# Shaping a nanobody against an Enterococcus NifU domain protein

A phenylalanine presents its aromatic ring from a strand of our target, the NIF system FeS cluster assembly NifU N-terminal domain-containing protein from Enterococcus. Neighboring strands and a loop with two consecutive prolines complete the site.

Target sequence: MKRIKDLQELVSYFSEDKTFIHDGYYRIRILDKETIELAFLVAGPCGDTLVHPQITVTLTESSALAIKLIDMYVTPPLFLTREESNKQEIDQQLDKLIEKFINIKNKNTTYS

Starting nanobody: EVQLVESGGGLVQAGGSLRLSCVASGITLGDNALAWYRQPPGNERDWVATIFDGSTNYADSVKGRFTVSRDNAKNTLYLQMNSLEPEDTATYYCWDYDYDIWGQGTLVTVSS

The predicted pose of the binder on its target:
Amino acid sequence: MKRIKDLQELVSYFSEDKTFIHDGYYRIRILDKETIELAFLVAGPCGDTLVHPQITVTLTESSALAIKLIDMYVTPPLFLTREESNKQEIDQQLDKLIEKFINIKNKNTTYS
Amino acid sequence: EVQLVESGGGLVQAGGSLRLSCVASGITLGDNALAWYRQPPGNERDWVATIFDGSTNYADSVKGRFTVSRDNAKNTLYLQMNSLEPEDTATYYCWDYDYDIWGQGTLVTVSS
Repeated sequence: MKRIKDLQELVSYFSEDKTFIHDGYYRIRILDKETIELAFLVAGPCGDTLVHPQITVTLTESSALAIKLIDMYVTPPLFLTREESNKQEIDQQLDKLIEKFINIKNKNTTYS
Repeated sequence: EVQLVESGGGLVQAGGSLRLSCVASGITLGDNALAWYRQPPGNERDWVATIFDGSTNYADSVKGRFTVSRDNAKNTLYLQMNSLEPEDTATYYCWDYDYDIWGQGTLVTVSS
């Protein structure tokens, strides 16, 4: 499955501590054997950083499912927990975030 | 056995102050978003305030009057409410994003 392979490669490349790369902060945390957390973060108005977004992903041998999403850069903050009514939206957000991580990884190797 | 318990609600005159507490038991309060919501009588539950990674966000209607904070040593989330208005009358709920659990609520009534 392409999404799982992409995520496995990203996990090996990105740090669990947020790291500034080009346009913002990137981090991937391994929460347990089957759960990872991807986050893109931007500078907030008070000198803090805000997730935009952070997505929790459950991995199986055959699937990678976005189960939770948080976005603190919007007002009100967006909190999604995967359910039938929003599963297409949360999966689209995961695909966009994965693409963003892949693109920034490729830019980082190009500038070496 | 895992639960969030709100307290500190009650009857207060407009202009008054209250401090709400939300104590977690059976778990440690999550490292991701913790939030306060409120449900005015006969209305839907509305977002009030969020604390996440040291940053706080507030609904426009409470900004400058309410302060959210946490005390990790006491495993407690707080909402300091100042300059209360009759429109703040609601049942207030705390919510932990990591566990997707809600407290039972504490009623705040602001009389004019």

That phenylalanine is F79, and the binder initially meets it with A33 in CDR1 and W95 and Y97 in CDR3. The binder's CDR2 covers target V51, I70 and M72, while its framework W47 rests on target P76 and P77. Numbering is sequential along each chain and follows no antibody scheme.

All structures and outcomes here are computed, with no binding measurements behind them. Each design is built from, and compared with, the best so far, called the reference.

## Y97R

Problem: What happens when arginine replaces this CDR3 tyrosine?

Solution: Y97R ranks worse and is dropped. The tyrosine lies against target K68, L69, I70 and F79 and hydrogen-bonds to the L69 backbone. Arginine leaves the binder without a reliable placement, perhaps because its charge suits this largely nonpolar patch poorly.

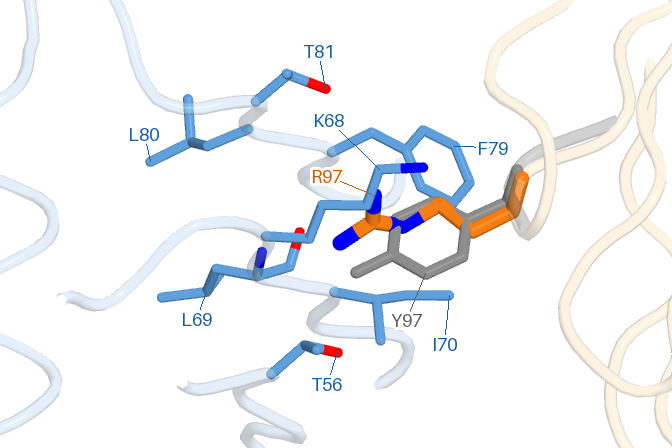
Y97R laid onto the earlier pose, with the old side chain gray, the new one orange and target residues, including K68, I70 and F79, blue. Only one of the repeated predictions is pictured each time, with dashes for its possible hydrogen bonds; the text goes by what most predictions agree on, which may be fewer bonds.

## T50Q

Problem: How does glutamine fare at binder position 50?

Solution: T50Q is predicted to impair binding, so threonine stays. T50 sits against target M72, and the variant's pose is uncertain. The longer, polar side chain may not fit there.

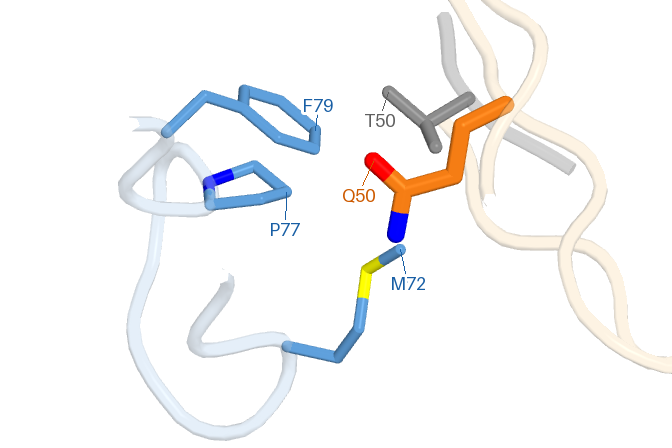
T50Q beside target M72, P77 and F79.

## F52T

Problem: What does trading the CDR2 phenylalanine for threonine do?

Solution: F52T is expected to hurt and is set aside. The ring covers target V51, I70 and M72. Threonine probably offers too little nonpolar surface for this cluster, and no dependable pose emerges.

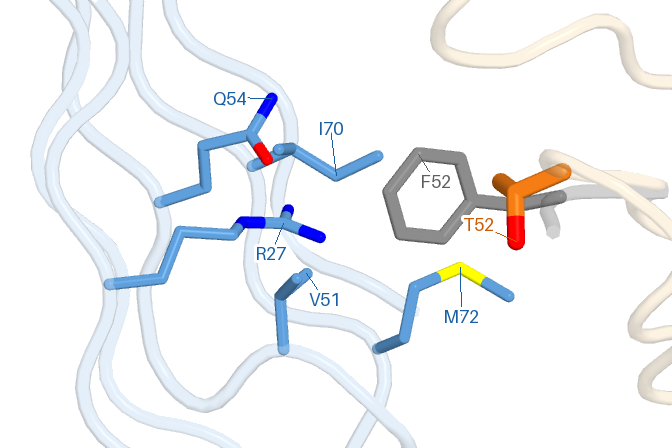
F52T with target V51, I70 and M72.

## N32D

Problem: What follows from making this CDR1 asparagine acidic?

Solution: N32D ranks better and becomes the reference. The asparagine hydrogen-bonds to target Q54, whereas aspartate has no lasting partner.

Elsewhere, binder D98 gains a salt bridge to target K68, and binder S55 loses its hydrogen bond to target D48. Binder Y97 gains a bond to the target's L80 backbone but gives up its backbone bond to K68 and its packing against L69. The benefit may be indirect, as these mixed changes do not clearly explain it.

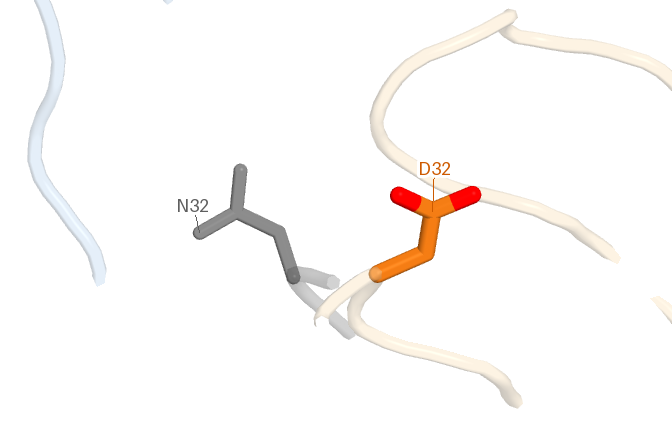
N32D, with the old binder laid onto the new pose and no target residue close enough to draw.

## Y97F

Problem: What is the effect of removing the hydroxyl from binder Y97?

Solution: Y97F is predicted to improve binding and is kept. In the reference, tyrosine touches target K68 and F79 and hydrogen-bonds to T81 and the L80 backbone. Phenylalanine forgoes those bonds and nestles among K68, I70, F79 and L80. Together with the arginine result, this suggests that nonpolar packing matters more here than polar bonding.

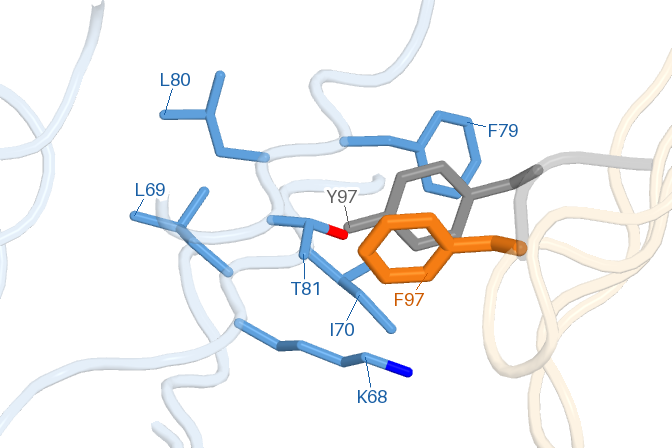
Y97F among target K68, I70, F79, L80 and T81.

## A33S

Problem: And what about adding a hydroxyl to binder A33?

Solution: A33S ranks far worse, so alanine remains. Its methyl group only grazes target I70 and F79, yet with serine the binder cannot be placed reliably. Such light contact hardly explains so large a loss, though burying an unpaired hydroxyl could be costly.

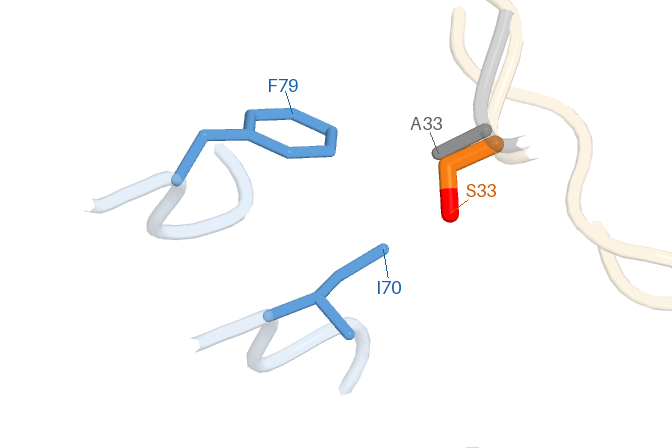
A33S next to target I70 and F79.

## N57K

Problem: How does lysine compare with asparagine at binder position 57?

Solution: N57K is predicted to be advantageous and joins the reference. Asparagine hydrogen-bonds to the backbone of target M72. Lysine keeps that bond, leans on M72, and adds bonds to T75 and the backbones of Y73 and V74. Its length probably carries the amino group within reach of this target loop's oxygens.

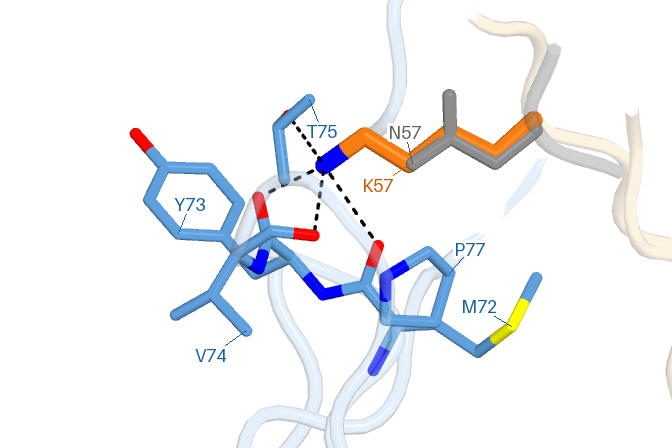
N57K at target M72, Y73, V74 and T75.

## S55T and T56I

Problem: What comes of enlarging two adjacent CDR2 residues?

Solution: S55T with T56I is predicted to be damaging, and neither is kept. Binder position 55 shifts its packing from target D48 to L50, while position 56 loses its backbone bond to D48. Losing hold of D48 may be the cause, but neither substitution can be blamed alone.

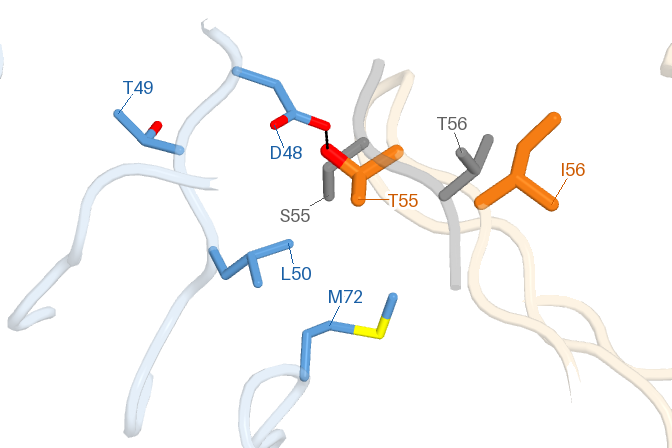
S55T and T56I near target D48, T49, L50 and M72.

## F52L and D98R

Problem: How does the binder respond to leucine at 52 plus arginine at 98?

Solution: The F52L and D98R design is predicted to bind more tightly, and both substitutions carry forward. Leucine retains the ring's contacts with target V51, I70 and M72, though not Q54. Arginine makes the same backbone bond to target K68 that aspartate does.

Binder D53 also gains a salt bridge to target R29, binder S55 bonds to the target's T49 backbone, and the backbone of binder F97 bonds to target K68. The credit belongs to the pair.

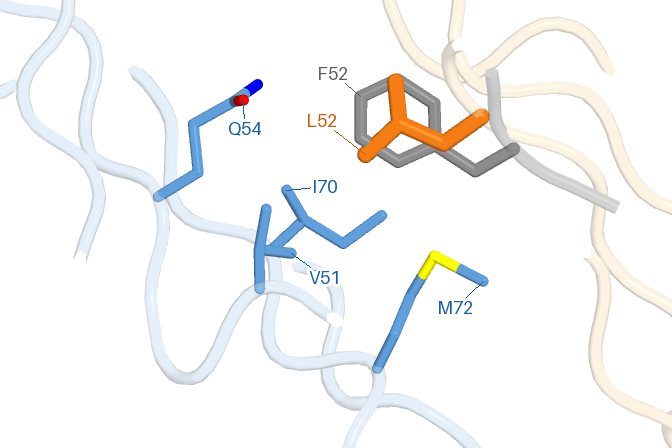
F52L against target V51, Q54, I70 and M72.

## T56V

Problem: What if a methyl replaces the hydroxyl of binder T56?

Solution: T56V is predicted to be tolerated, ranking level with the reference, which stands. The backbone bond to target D48 disappears, and valine only brushes D48 and M72. That bond alone therefore seems dispensable.

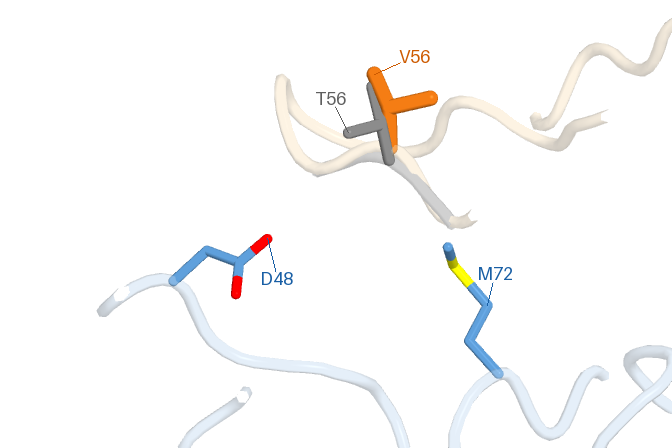
T56V near target D48 and M72.

## G30E and T56K

Problem: What do an acid in CDR1 and a base in CDR2 do together?

Solution: G30E with T56K ranks about the same and is not adopted. Binder position 30 has no persistent target contact before or after. Lysine at 56 preserves the backbone bond to target D48, and binder K57 picks up packing against target T75, without evident benefit.

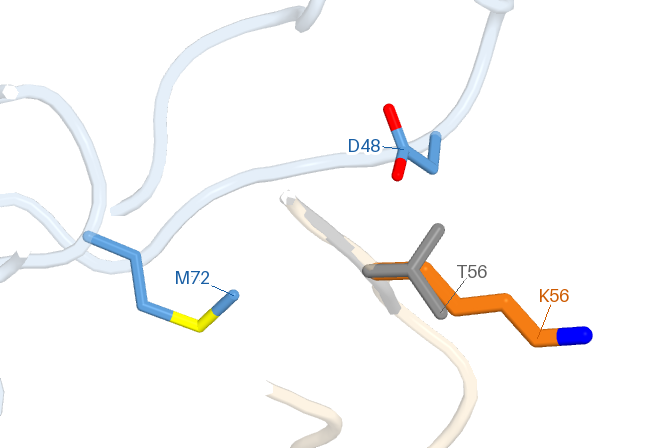
T56K, from the paired design, near target D48 and M72.

## L52D

Problem: How does aspartate do in place of binder L52?

Solution: With L52D the nanobody is predicted to bind more weakly, so leucine stays. Aspartate still touches target I70 and M72 but loses V51. As with threonine, a small polar group appears mismatched to this hydrophobic cluster.

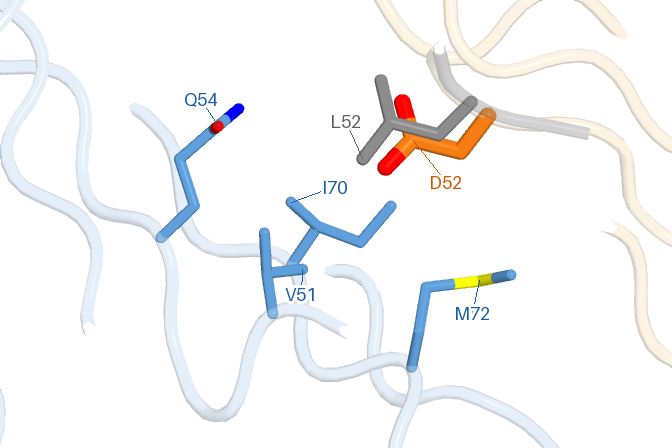
L52D facing target V51, Q54, I70 and M72.

## G30E

Problem: What does glutamate at binder position 30 do alone?

Solution: G30E is predicted to be neutral, and glycine is retained. Neither residue engages the target steadily, consistent with a position outside the interface.

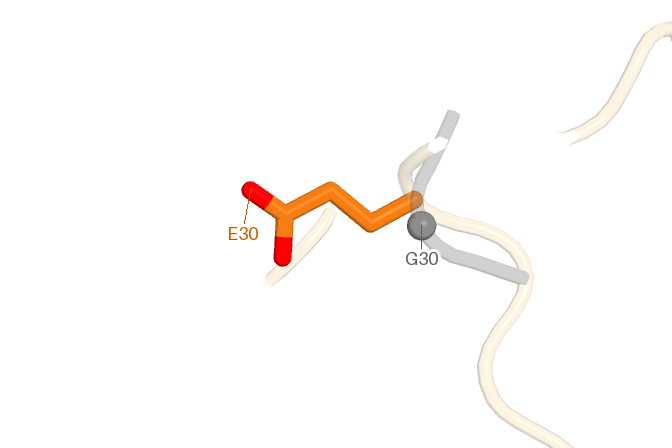
G30E, with no target residue near enough to draw.

## W95L

Problem: What results when leucine replaces the CDR3 tryptophan?

Solution: W95L ranks worse and is discarded. Tryptophan presses against target F79, a contact leucine does not sustain. Binder D100 gains a salt bridge to target K68, plus a hydrogen bond and packing with T81, but these apparently cannot make up for the large ring.

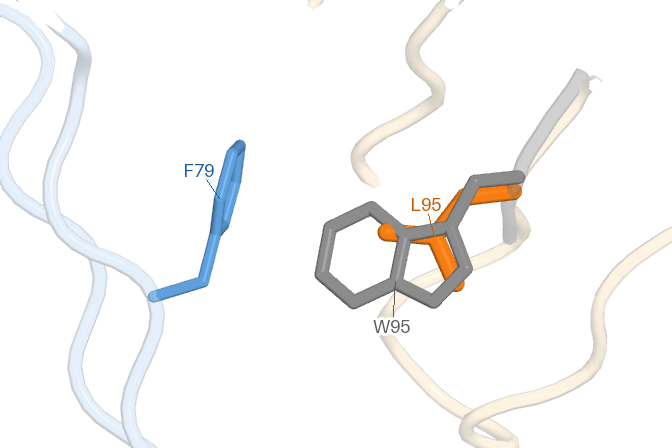
W95L beside target F79.

## T56K

Problem: How does lysine at binder position 56 fare by itself?

Solution: T56K leaves the ranking essentially unchanged, and the reference holds. The bond to target D48 survives, plausibly because it uses the binder's backbone. Binder K57 gains packing with target T75, while binder R98 loses its backbone bond to target K68.

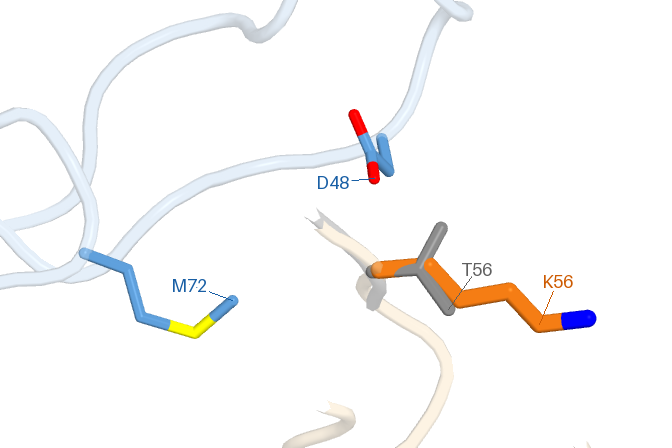
T56K alone, with target D48 and M72.

## K57R and F97L

Problem: What happens with arginine at binder position 57 and leucine at 97?

Solution: K57R with F97L is expected to hurt, and both are rejected. Arginine keeps lysine's contacts with the target loop and adds L50. Leucine holds target K68 and F79 and gains I70, but loses L69, L80 and the backbone bond to K68.

Binder D32 gains a salt bridge to target K68. However, binder L52, D53 and R98 lose their respective contacts with target V51, R27 and K68. The missing ring may matter, but neither substitution is tested alone.

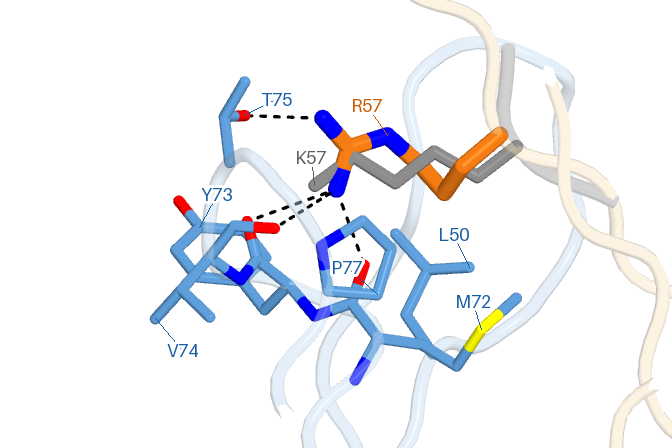
K57R with target L50, M72, Y73, V74 and T75.

## The final design: N32D, F52L, N57K, Y97F and D98R

The best design is the reference established by F52L and D98R. It ranks far better than the start, and its interface is predicted with confidence.

Final sequence: EVQLVESGGGLVQAGGSLRLSCVASGITLGDDALAWYRQPPGNERDWVATILDGSTKYADSVKGRFTVSRDNAKNTLYLQMNSLEPEDTATYYCWDFRYDIWGQGTLVTVSS

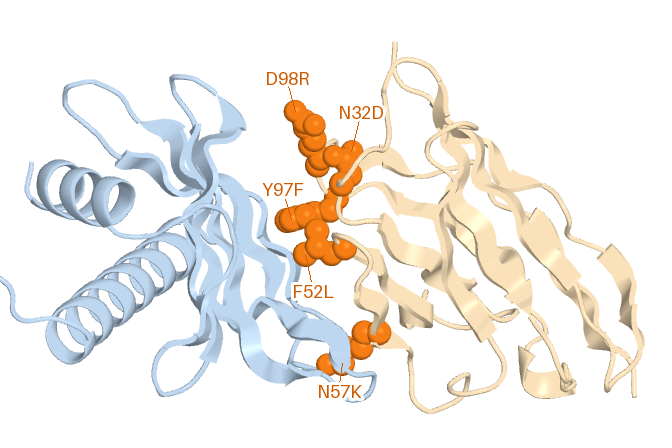
The final complex, with the target pale blue, the binder pale orange and side chains that differ from the start as orange spheres.

## What this target wants

The predictions favor a hydrophobic center. Around target F79, they prefer tryptophan at binder position 95, phenylalanine at 97 and alanine at 33. The target's V51, I70 and M72 call for a sizeable nonpolar residue at binder 52, either leucine or phenylalanine, with compact T50 alongside. Binder W47 covers the target prolines, though it is never varied.

Around that center, the favored design makes polar contacts. Binder K57 bonds to the target loop, D53 pairs with target R27 and R29, and the CDR3 backbone meets target K68. Binder D32 is favored for unclear reasons, and R98 is supported only together with L52. Binder position 30 tolerates glutamate, and 56 accepts valine or lysine.

In the binder, the predictions argue against serine at 33 above all, and also against glutamine at 50, small polar residues at 52, leucine at 95 and arginine at 97. They likewise disfavor S55T with T56I, and K57R with F97L.